Researcher: The target is translation initiation factor 2 from Bacillota, possibly a single domain: MATTIYESVKNSLIALFRGRWPAFDVFCEDIDKTQEGGRTELEDYIYLDIIPAGNRTVGSGHVDRSILVDAAVHTKGESSGEYLKMAQELDGLLRPVFRFTDQGEARAVTVPDLSFKTVDKLLHCSFTLSFRDSIGEPEAPPFMEELETAVKTNERA

The starting nanobody, numbered sequentially like the target, is: QVQLAESGGGLVQAGGSLRLSCAASGRGVRADTLGWFRQAPGKERDFVAGIEVSDGTTYYADSVKGRFTITRDNYKNTLYLQMDSLKPEDTAVYYCKGLYLNLRTRPFFRVWGQGTLVTVSS

A model of the two together, with the target as the first chain:
Amino acid sequence: MATTIYESVKNSLIALFRGRWPAFDVFCEDIDKTQEGGRTELEDYIYLDIIPAGNRTVGSGHVDRSILVDAAVHTKGESSGEYLKMAQELDGLLRPVFRFTDQGEARAVTVPDLSFKTVDKLLHCSFTLSFRDSIGEPEAPPFMEELETAVKTNERA
Amino acid sequence: QVQLAESGGGLVQAGGSLRLSCAASGRGVRADTLGWFRQAPGKERDFVAGIEVSDGTTYYADSVKGRFTITRDNYKNTLYLQMDSLKPEDTAVYYCKGLYLNLRTRPFFRVWGQGTLVTVSS
């Protein structure tokens, strides 16, 4: 199955953050806080929330995509000094252009602004990725081959 | 549940080498990232090296880059840290750490080993 555009963005953000803060846990699903055999106070992490915010058709074979991203950062010290430093570093990592790879193709998206807010001792960095994407139509499709494969699979099932 | 067990620590002279192992046990999980941390007396636990399981990308703290090598044997489910050109400053308790995904319930969870002592004498 082909990786979705959302997975491509997610994977690239994870790699970017892990490259800069390799000691941090970076994840985008819930984490089980019941610790097995370790120390929970050593919880440097970035929780990544990626929300499809829009897909608008804008002509033959194209769509304008909007993806909302929130990166929630926690450091062990929970200090405002650390968060201010990280905010400056995030600005340099994500702006002015975020680059990612989707299905083998390099993509670049302008990031005009980042929103920072400290909530519940977490630094939240929010931004929107807005870009035009090609939904290319099939060239000369092997339509009959796909149909034959589907029939063959159904007969065996 | 996953358990991590380090081994291979000991006393070694400066300039020497040591290889740490971290054996993982557990079923129904997928390792996401694995790494080594160390804690010298009176200091906070510091990052040493890490590896992404999916593509093998490795990370190193500046203080060990070029001297330490992290590897993983997927077949044996064992993480290694090869430590070369050891210095007295490398003296610490070394901990293995993993971030795992439970394949049935889907949360990530952290696991730490109990640690193994490495002492580098001058």

Modeller: All structures and binding effects here are computed predictions, not measurements.

Researcher: What happens with F to K at position 108, F to R at 109 and R to K at 110, in the binder's CDR3?

Modeller: The mutant is predicted to be strongly deleterious. Originally, F108 rests against target F27 and E29 and forms backbone hydrogen bonds with target D30 and D32. F109 only grazes the target, while R110 makes salt bridges to target D25 and E43. The mutant has no reliable pose, so the cause is unclear. The starting design remains the baseline.

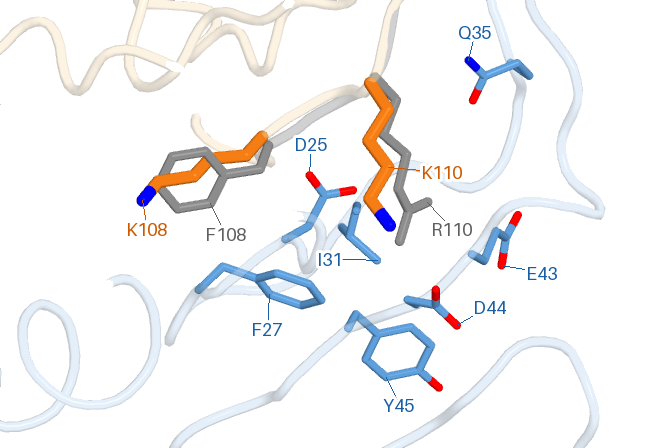
R to K at 110 and F to K at 108, overlaid on the earlier pose near target D25, F27 and E43, with old side chains gray, new ones orange and target residues blue. Here and below, any dashes link polar atoms that lie close in one sampled model; some don't hold up in repeat predictions, and the text doesn't count them.

Researcher: And R to H at position 106, F to Q at 108 and R to L at 110?

Modeller: Together they are predicted to be beneficial, and become the baseline. Q108 keeps phenylalanine's packing and backbone bonds while adding hydrogen bonds to the backbone of target C28 and E29. L110 gives up arginine's salt bridges and lies against target D25, F27 and T40. Position 106 stays peripheral. Elsewhere, binder L99 shifts from target D25 to F27, binder L101 meets target E29, and binder D32 loses its salt bridge to target R18. The added hydrogen bonds and nonpolar cover for F27 may outweigh the losses, but no substitution can be credited alone.

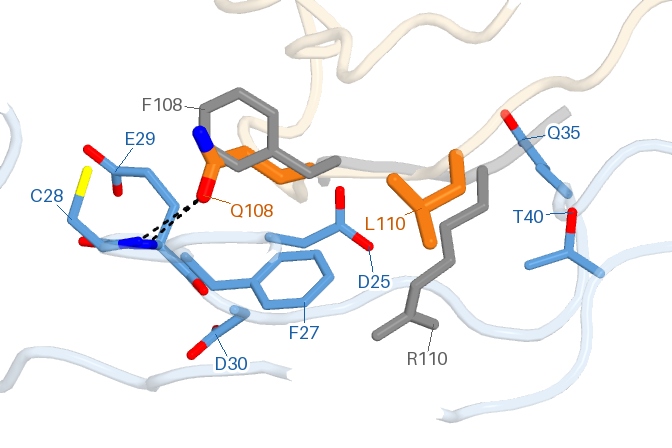
R to L at 110 and F to Q at 108, with target D25, F27, C28, E29 and T40.

Researcher: What does Q to H at position 108 do?

Modeller: It is predicted to be highly deleterious, so Q108 stays. The histidine mutant cannot be placed with confidence. Its ring may be unable to reproduce the bonds that glutamine's flexible amide makes to the backbone of target C28 and E29.

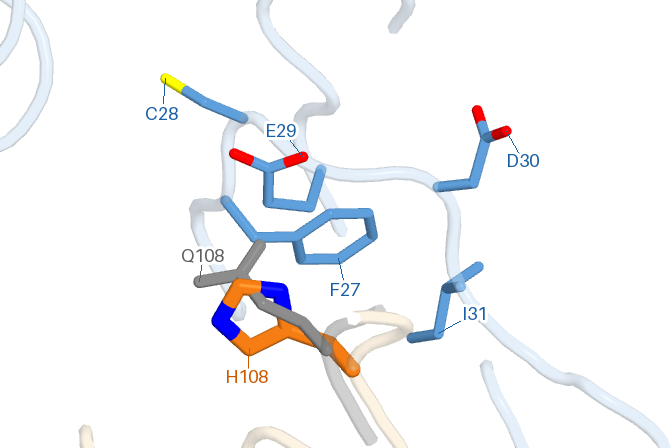
Q to H at 108, beside target F27, C28 and E29.

Researcher: How about Q to Y at position 108?

Modeller: A large deleterious effect is predicted here too, with no dependable pose, and the baseline holds. Tyrosine can hydrogen-bond, but its hydroxyl sits beyond a bulky ring, probably out of position for the target backbone that glutamine reaches.

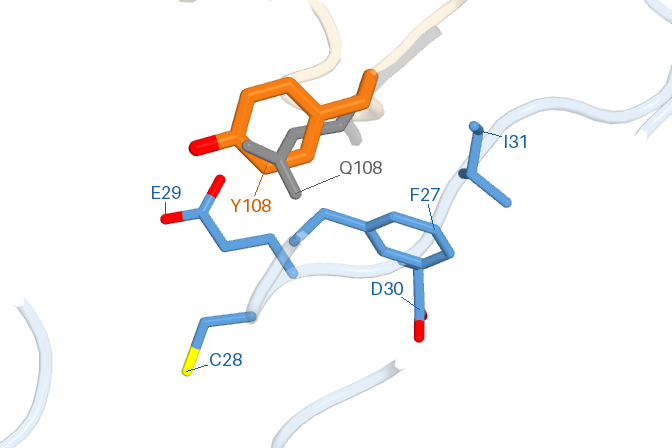
Q to Y at 108, beside target F27, C28 and E29.

Researcher: What about reverting H to R at position 106?

Modeller: That is predicted to be strongly deleterious, and H106 is kept. Histidine only brushes target E29 and D30, and the mutant gives no trustworthy pose, so the contacts don't explain it. The starting design accommodates arginine, which suggests that its effect depends on the rest of the loop.

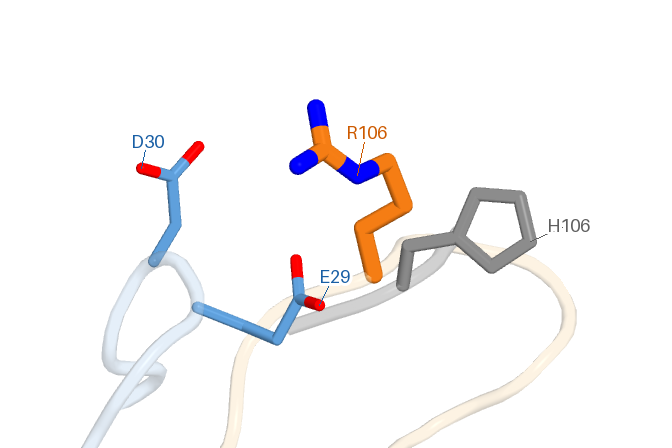
H to R at 106, overlaid on the earlier pose near target E29 and D30.

Researcher: Take T to P at position 33 in CDR1, with L to W at 101 and V to G at 111 in CDR3.

Modeller: The combination is predicted to be severely deleterious and is dropped. In the baseline, L101 lies against target E29, while T33 and V111 just reach target R18 and Q35, respectively. The mutant's placement is uncertain. Proline and glycine could alter loop shape, and tryptophan could crowd the interface, but these effects cannot be separated.

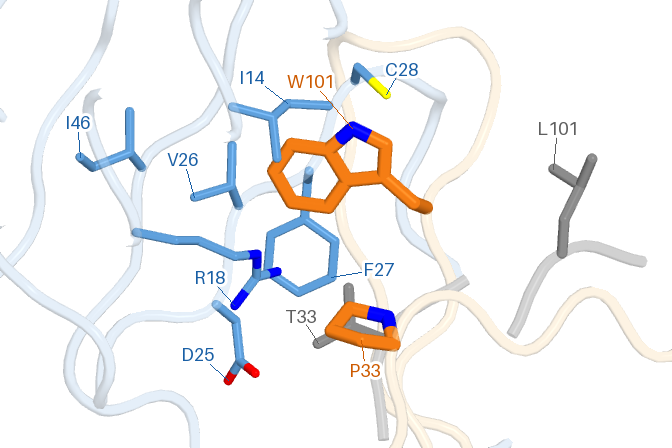
L to W at 101 and T to P at 33, overlaid on the earlier pose near target R18, D25 and F27.

Researcher: And E to D at position 52 in CDR2, Q to F at 108 and L to R at 110?

Modeller: This is predicted to be very deleterious, leaving the baseline unchanged. E52 forms a salt bridge with target R18, but without a reliable pose, aspartate's contacts are unknown. The two reversions remove the Q108 amide and the leucine beside target F27, which may account for the loss.

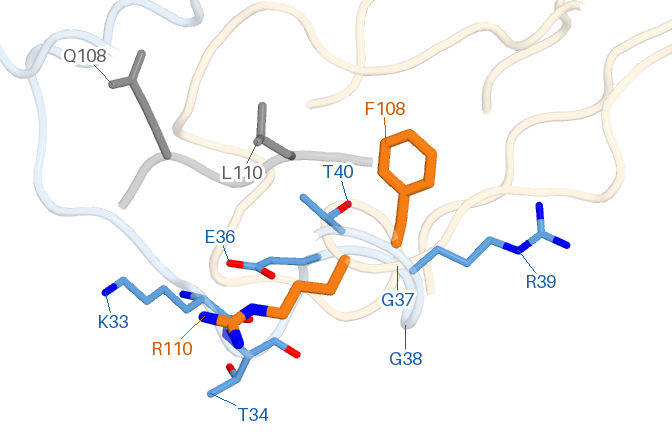
L to R at 110 and Q to F at 108, overlaid on the earlier pose near target K33, E36, R39 and T40.

Researcher: What comes of T to Y at position 33?

Modeller: It is predicted to be beneficial and joins the baseline. Threonine scarcely reaches target R18, whereas tyrosine lies against it and hydrogen-bonds to the backbone of target P22. The longer side chain seems to span a gap, offering a ring to arginine and a hydroxyl to the backbone.

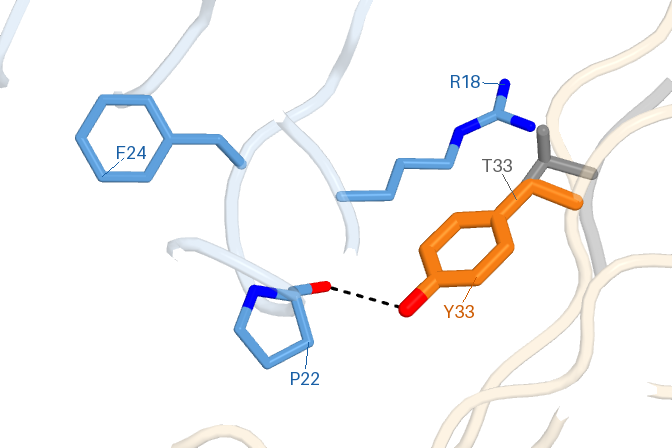
T to Y at 33, with target R18, P22 and F24.

Researcher: What about D to Y at position 32 in CDR1, Y to Q at 59 in CDR2 and Q to F at 108?

Modeller: The prediction is strongly deleterious, so none is retained. Binder D32 has little contact in the baseline, but Y59 covers target R18, G19 and P22, and Q108 bonds to the target backbone. No convincing pose emerges. Losing either the Y59 ring or the Q108 amide could be responsible.

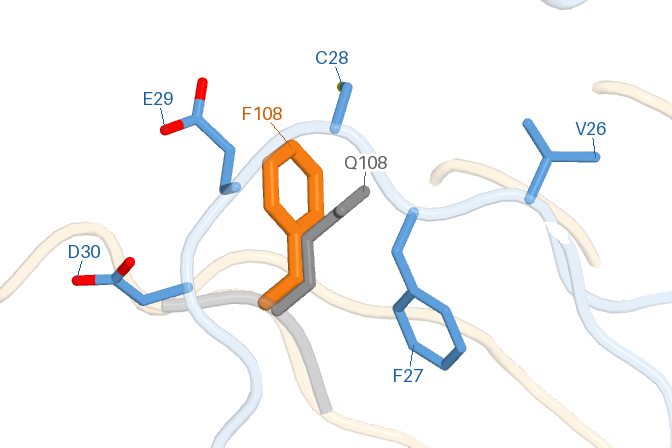
Q to F at 108, overlaid on the earlier pose near target F27, C28 and E29.

Researcher: And E to D at position 52 by itself?

Modeller: Alone, it is predicted to be beneficial and is carried forward. Aspartate keeps the salt bridge to target R18, though it loses glutamate's packing there. Binder D32 regains its own bridge to R18, and binder P107 gains contact with target D30. The shorter acid may let the loops settle more favorably. A substitution from a deleterious combination can thus help in another setting.

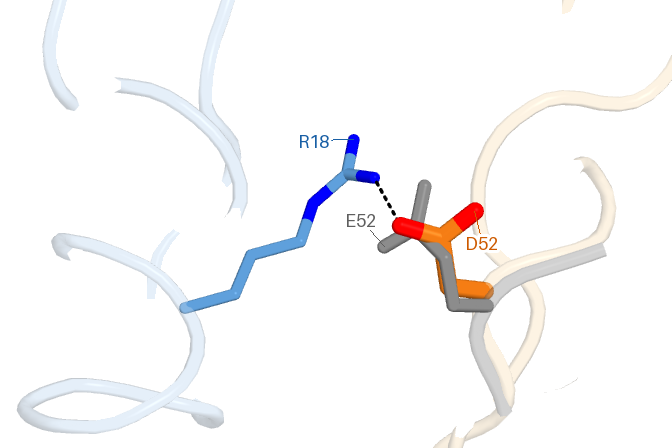
E to D at 52, with target R18.

Researcher: Consider Y to R at position 33, D to Y at 52 and, in CDR3, K to D at 97.

Modeller: These are predicted to be highly deleterious, and the baseline stands. They remove the Y33 ring and the binder's side of two salt bridges, D52 to target R18 and K97 to target D25. The pose is unresolved, but arginine near R18 and aspartate near D25 would plausibly be repelled.

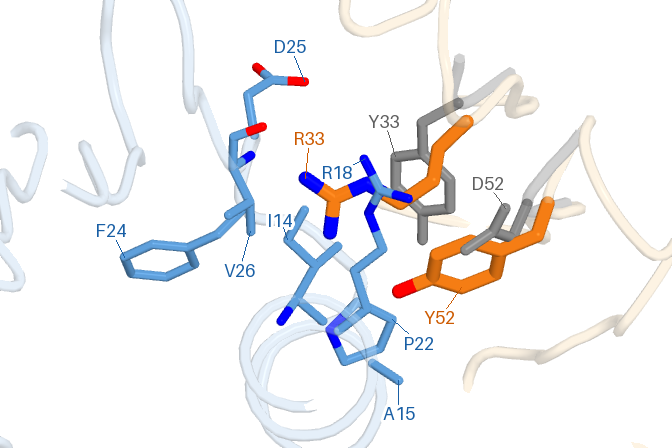
D to Y at 52 and Y to R at 33, overlaid on the earlier pose near target R18, P22 and D25.

Researcher: What if they are instead Y to W at position 33, D to W at 52 and K to N at 97?

Modeller: Again the predicted effect is large and deleterious, and the mutant is set aside. It has no credible pose despite introducing no like charges. Losing the bridges to target R18 and D25 may be enough, or the tryptophans may be too bulky.

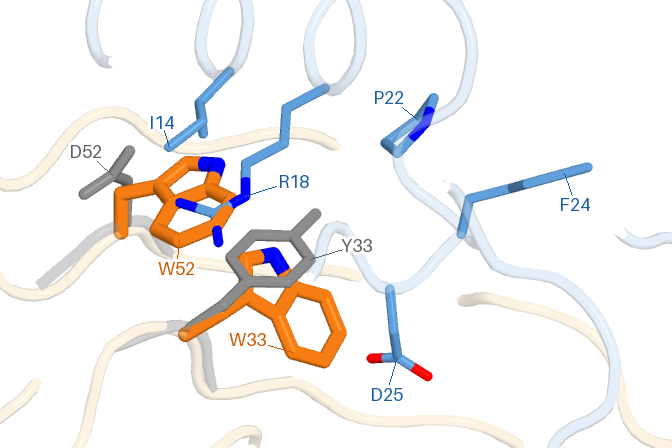
D to W at 52 and Y to W at 33, overlaid on the earlier pose near target R18, P22 and F24.

Researcher: How does Y to H at position 33 fare?

Modeller: It is predicted to be deleterious, so Y33 remains. Histidine still lies against target R18 but lacks the hydrogen bond to the P22 backbone. Binder D32, Y59 and P107 also lose their interactions with target R18, P22 and D30, respectively. Tyrosine's reach and hydroxyl appear to matter beyond simply supplying a ring.

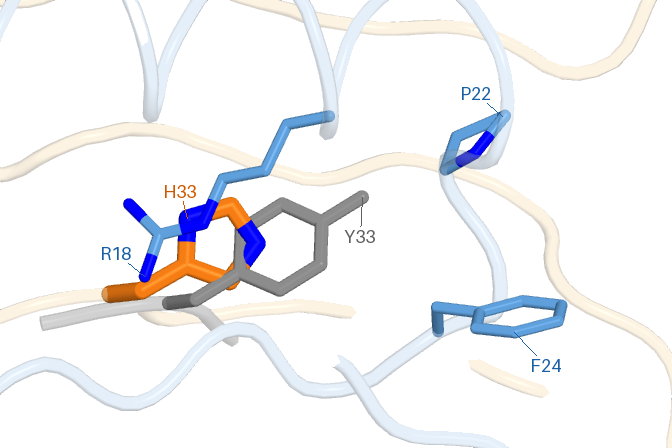
Y to H at 33, with target R18, P22 and F24.

Researcher: And P to K at position 107, in CDR3?

Modeller: The substitution is predicted to be beneficial and enters the baseline. Lysine contacts target D30 and D32, as proline does, and binder L110 regains packing against target T40. A positive charge may suit these acidic neighbors, although no salt bridge appears. A more flexible loop could also contribute.

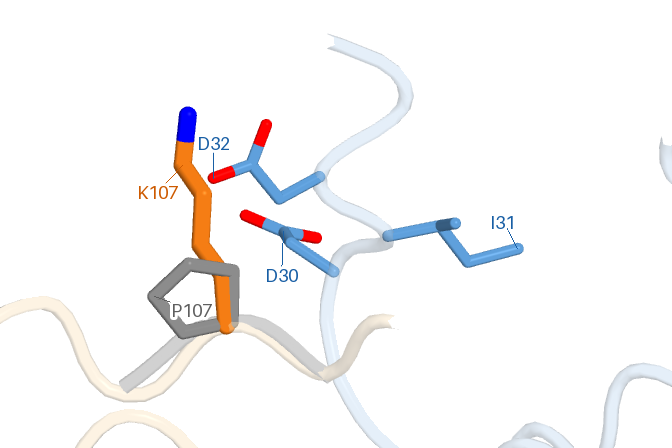
P to K at 107, with target D30, I31 and D32.

Researcher: What about D to E at position 52, Y to P at 59 and L to V at 110?

Modeller: This mutant is predicted to be deleterious and is not adopted. E52 keeps the bridge to target R18 and adds packing there, and binder L101 picks up target E29. However, P59 retains only target P22, losing R18 and G19, while V110 retains only target F27, losing D25, T40 and L42. The smaller side chains probably cover too little, and reversing the favorable substitution at 52 may add to the cost.

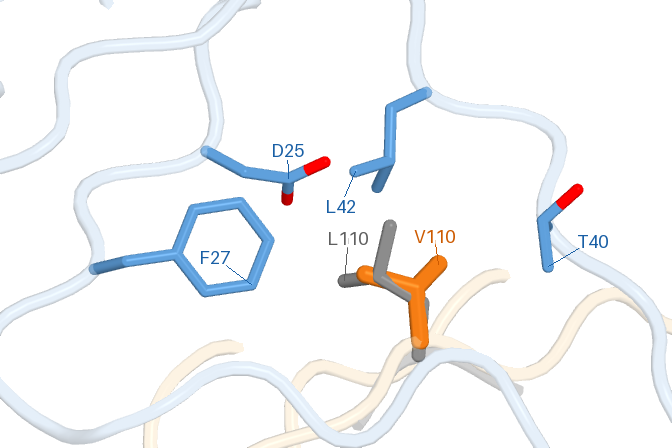
L to V at 110, with target D25, F27, T40 and L42.

Researcher: Which design is best overall?

Modeller: The one carrying Y33, D52, H106, K107, Q108 and L110. Together these substitutions are predicted to be strongly beneficial relative to the start, with a confidently modelled interface.

Its sequence is: QVQLAESGGGLVQAGGSLRLSCAASGRGVRADYLGWFRQAPGKERDFVAGIDVSDGTTYYADSVKGRFTITRDNYKNTLYLQMDSLKPEDTAVYYCKGLYLNLRTHKQFLVWGQGTLVTVSS

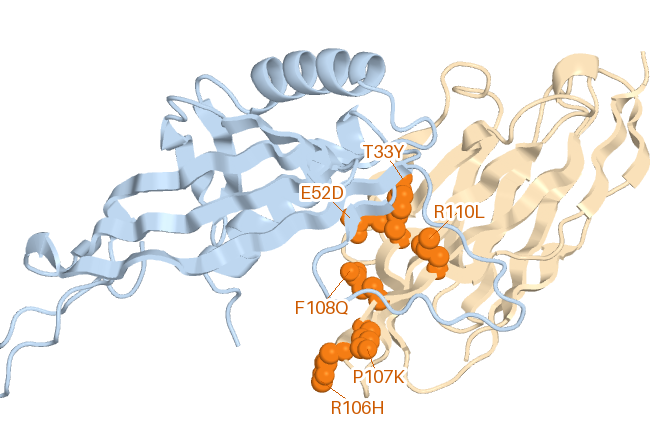
The whole final complex, with the target pale blue, the binder pale orange and side chains that differ from the start as orange spheres.

Researcher: What does this target want from a binder?

Modeller: Around target R18 and P22, the predictions favor a short acid at binder position 52 and tyrosines at 33 and 59, with framework F37 and F47 against target A23. Binder K97 supplies a positive partner for target D25, and leucines at 99 and 110 cover target F27. Along target C28 to D32, they favor glutamine at 108 for hydrogen bonds to the backbone, lysine at 107 and, for unclear reasons, histidine at 106.

They disfavor histidine or tyrosine in place of Q108, histidine in place of Y33, and a return to arginine at 106. Less certainly, because those substitutions come in groups, they also argue against shrinking positions 59 and 110 or removing the complementary charges at 52 and 97.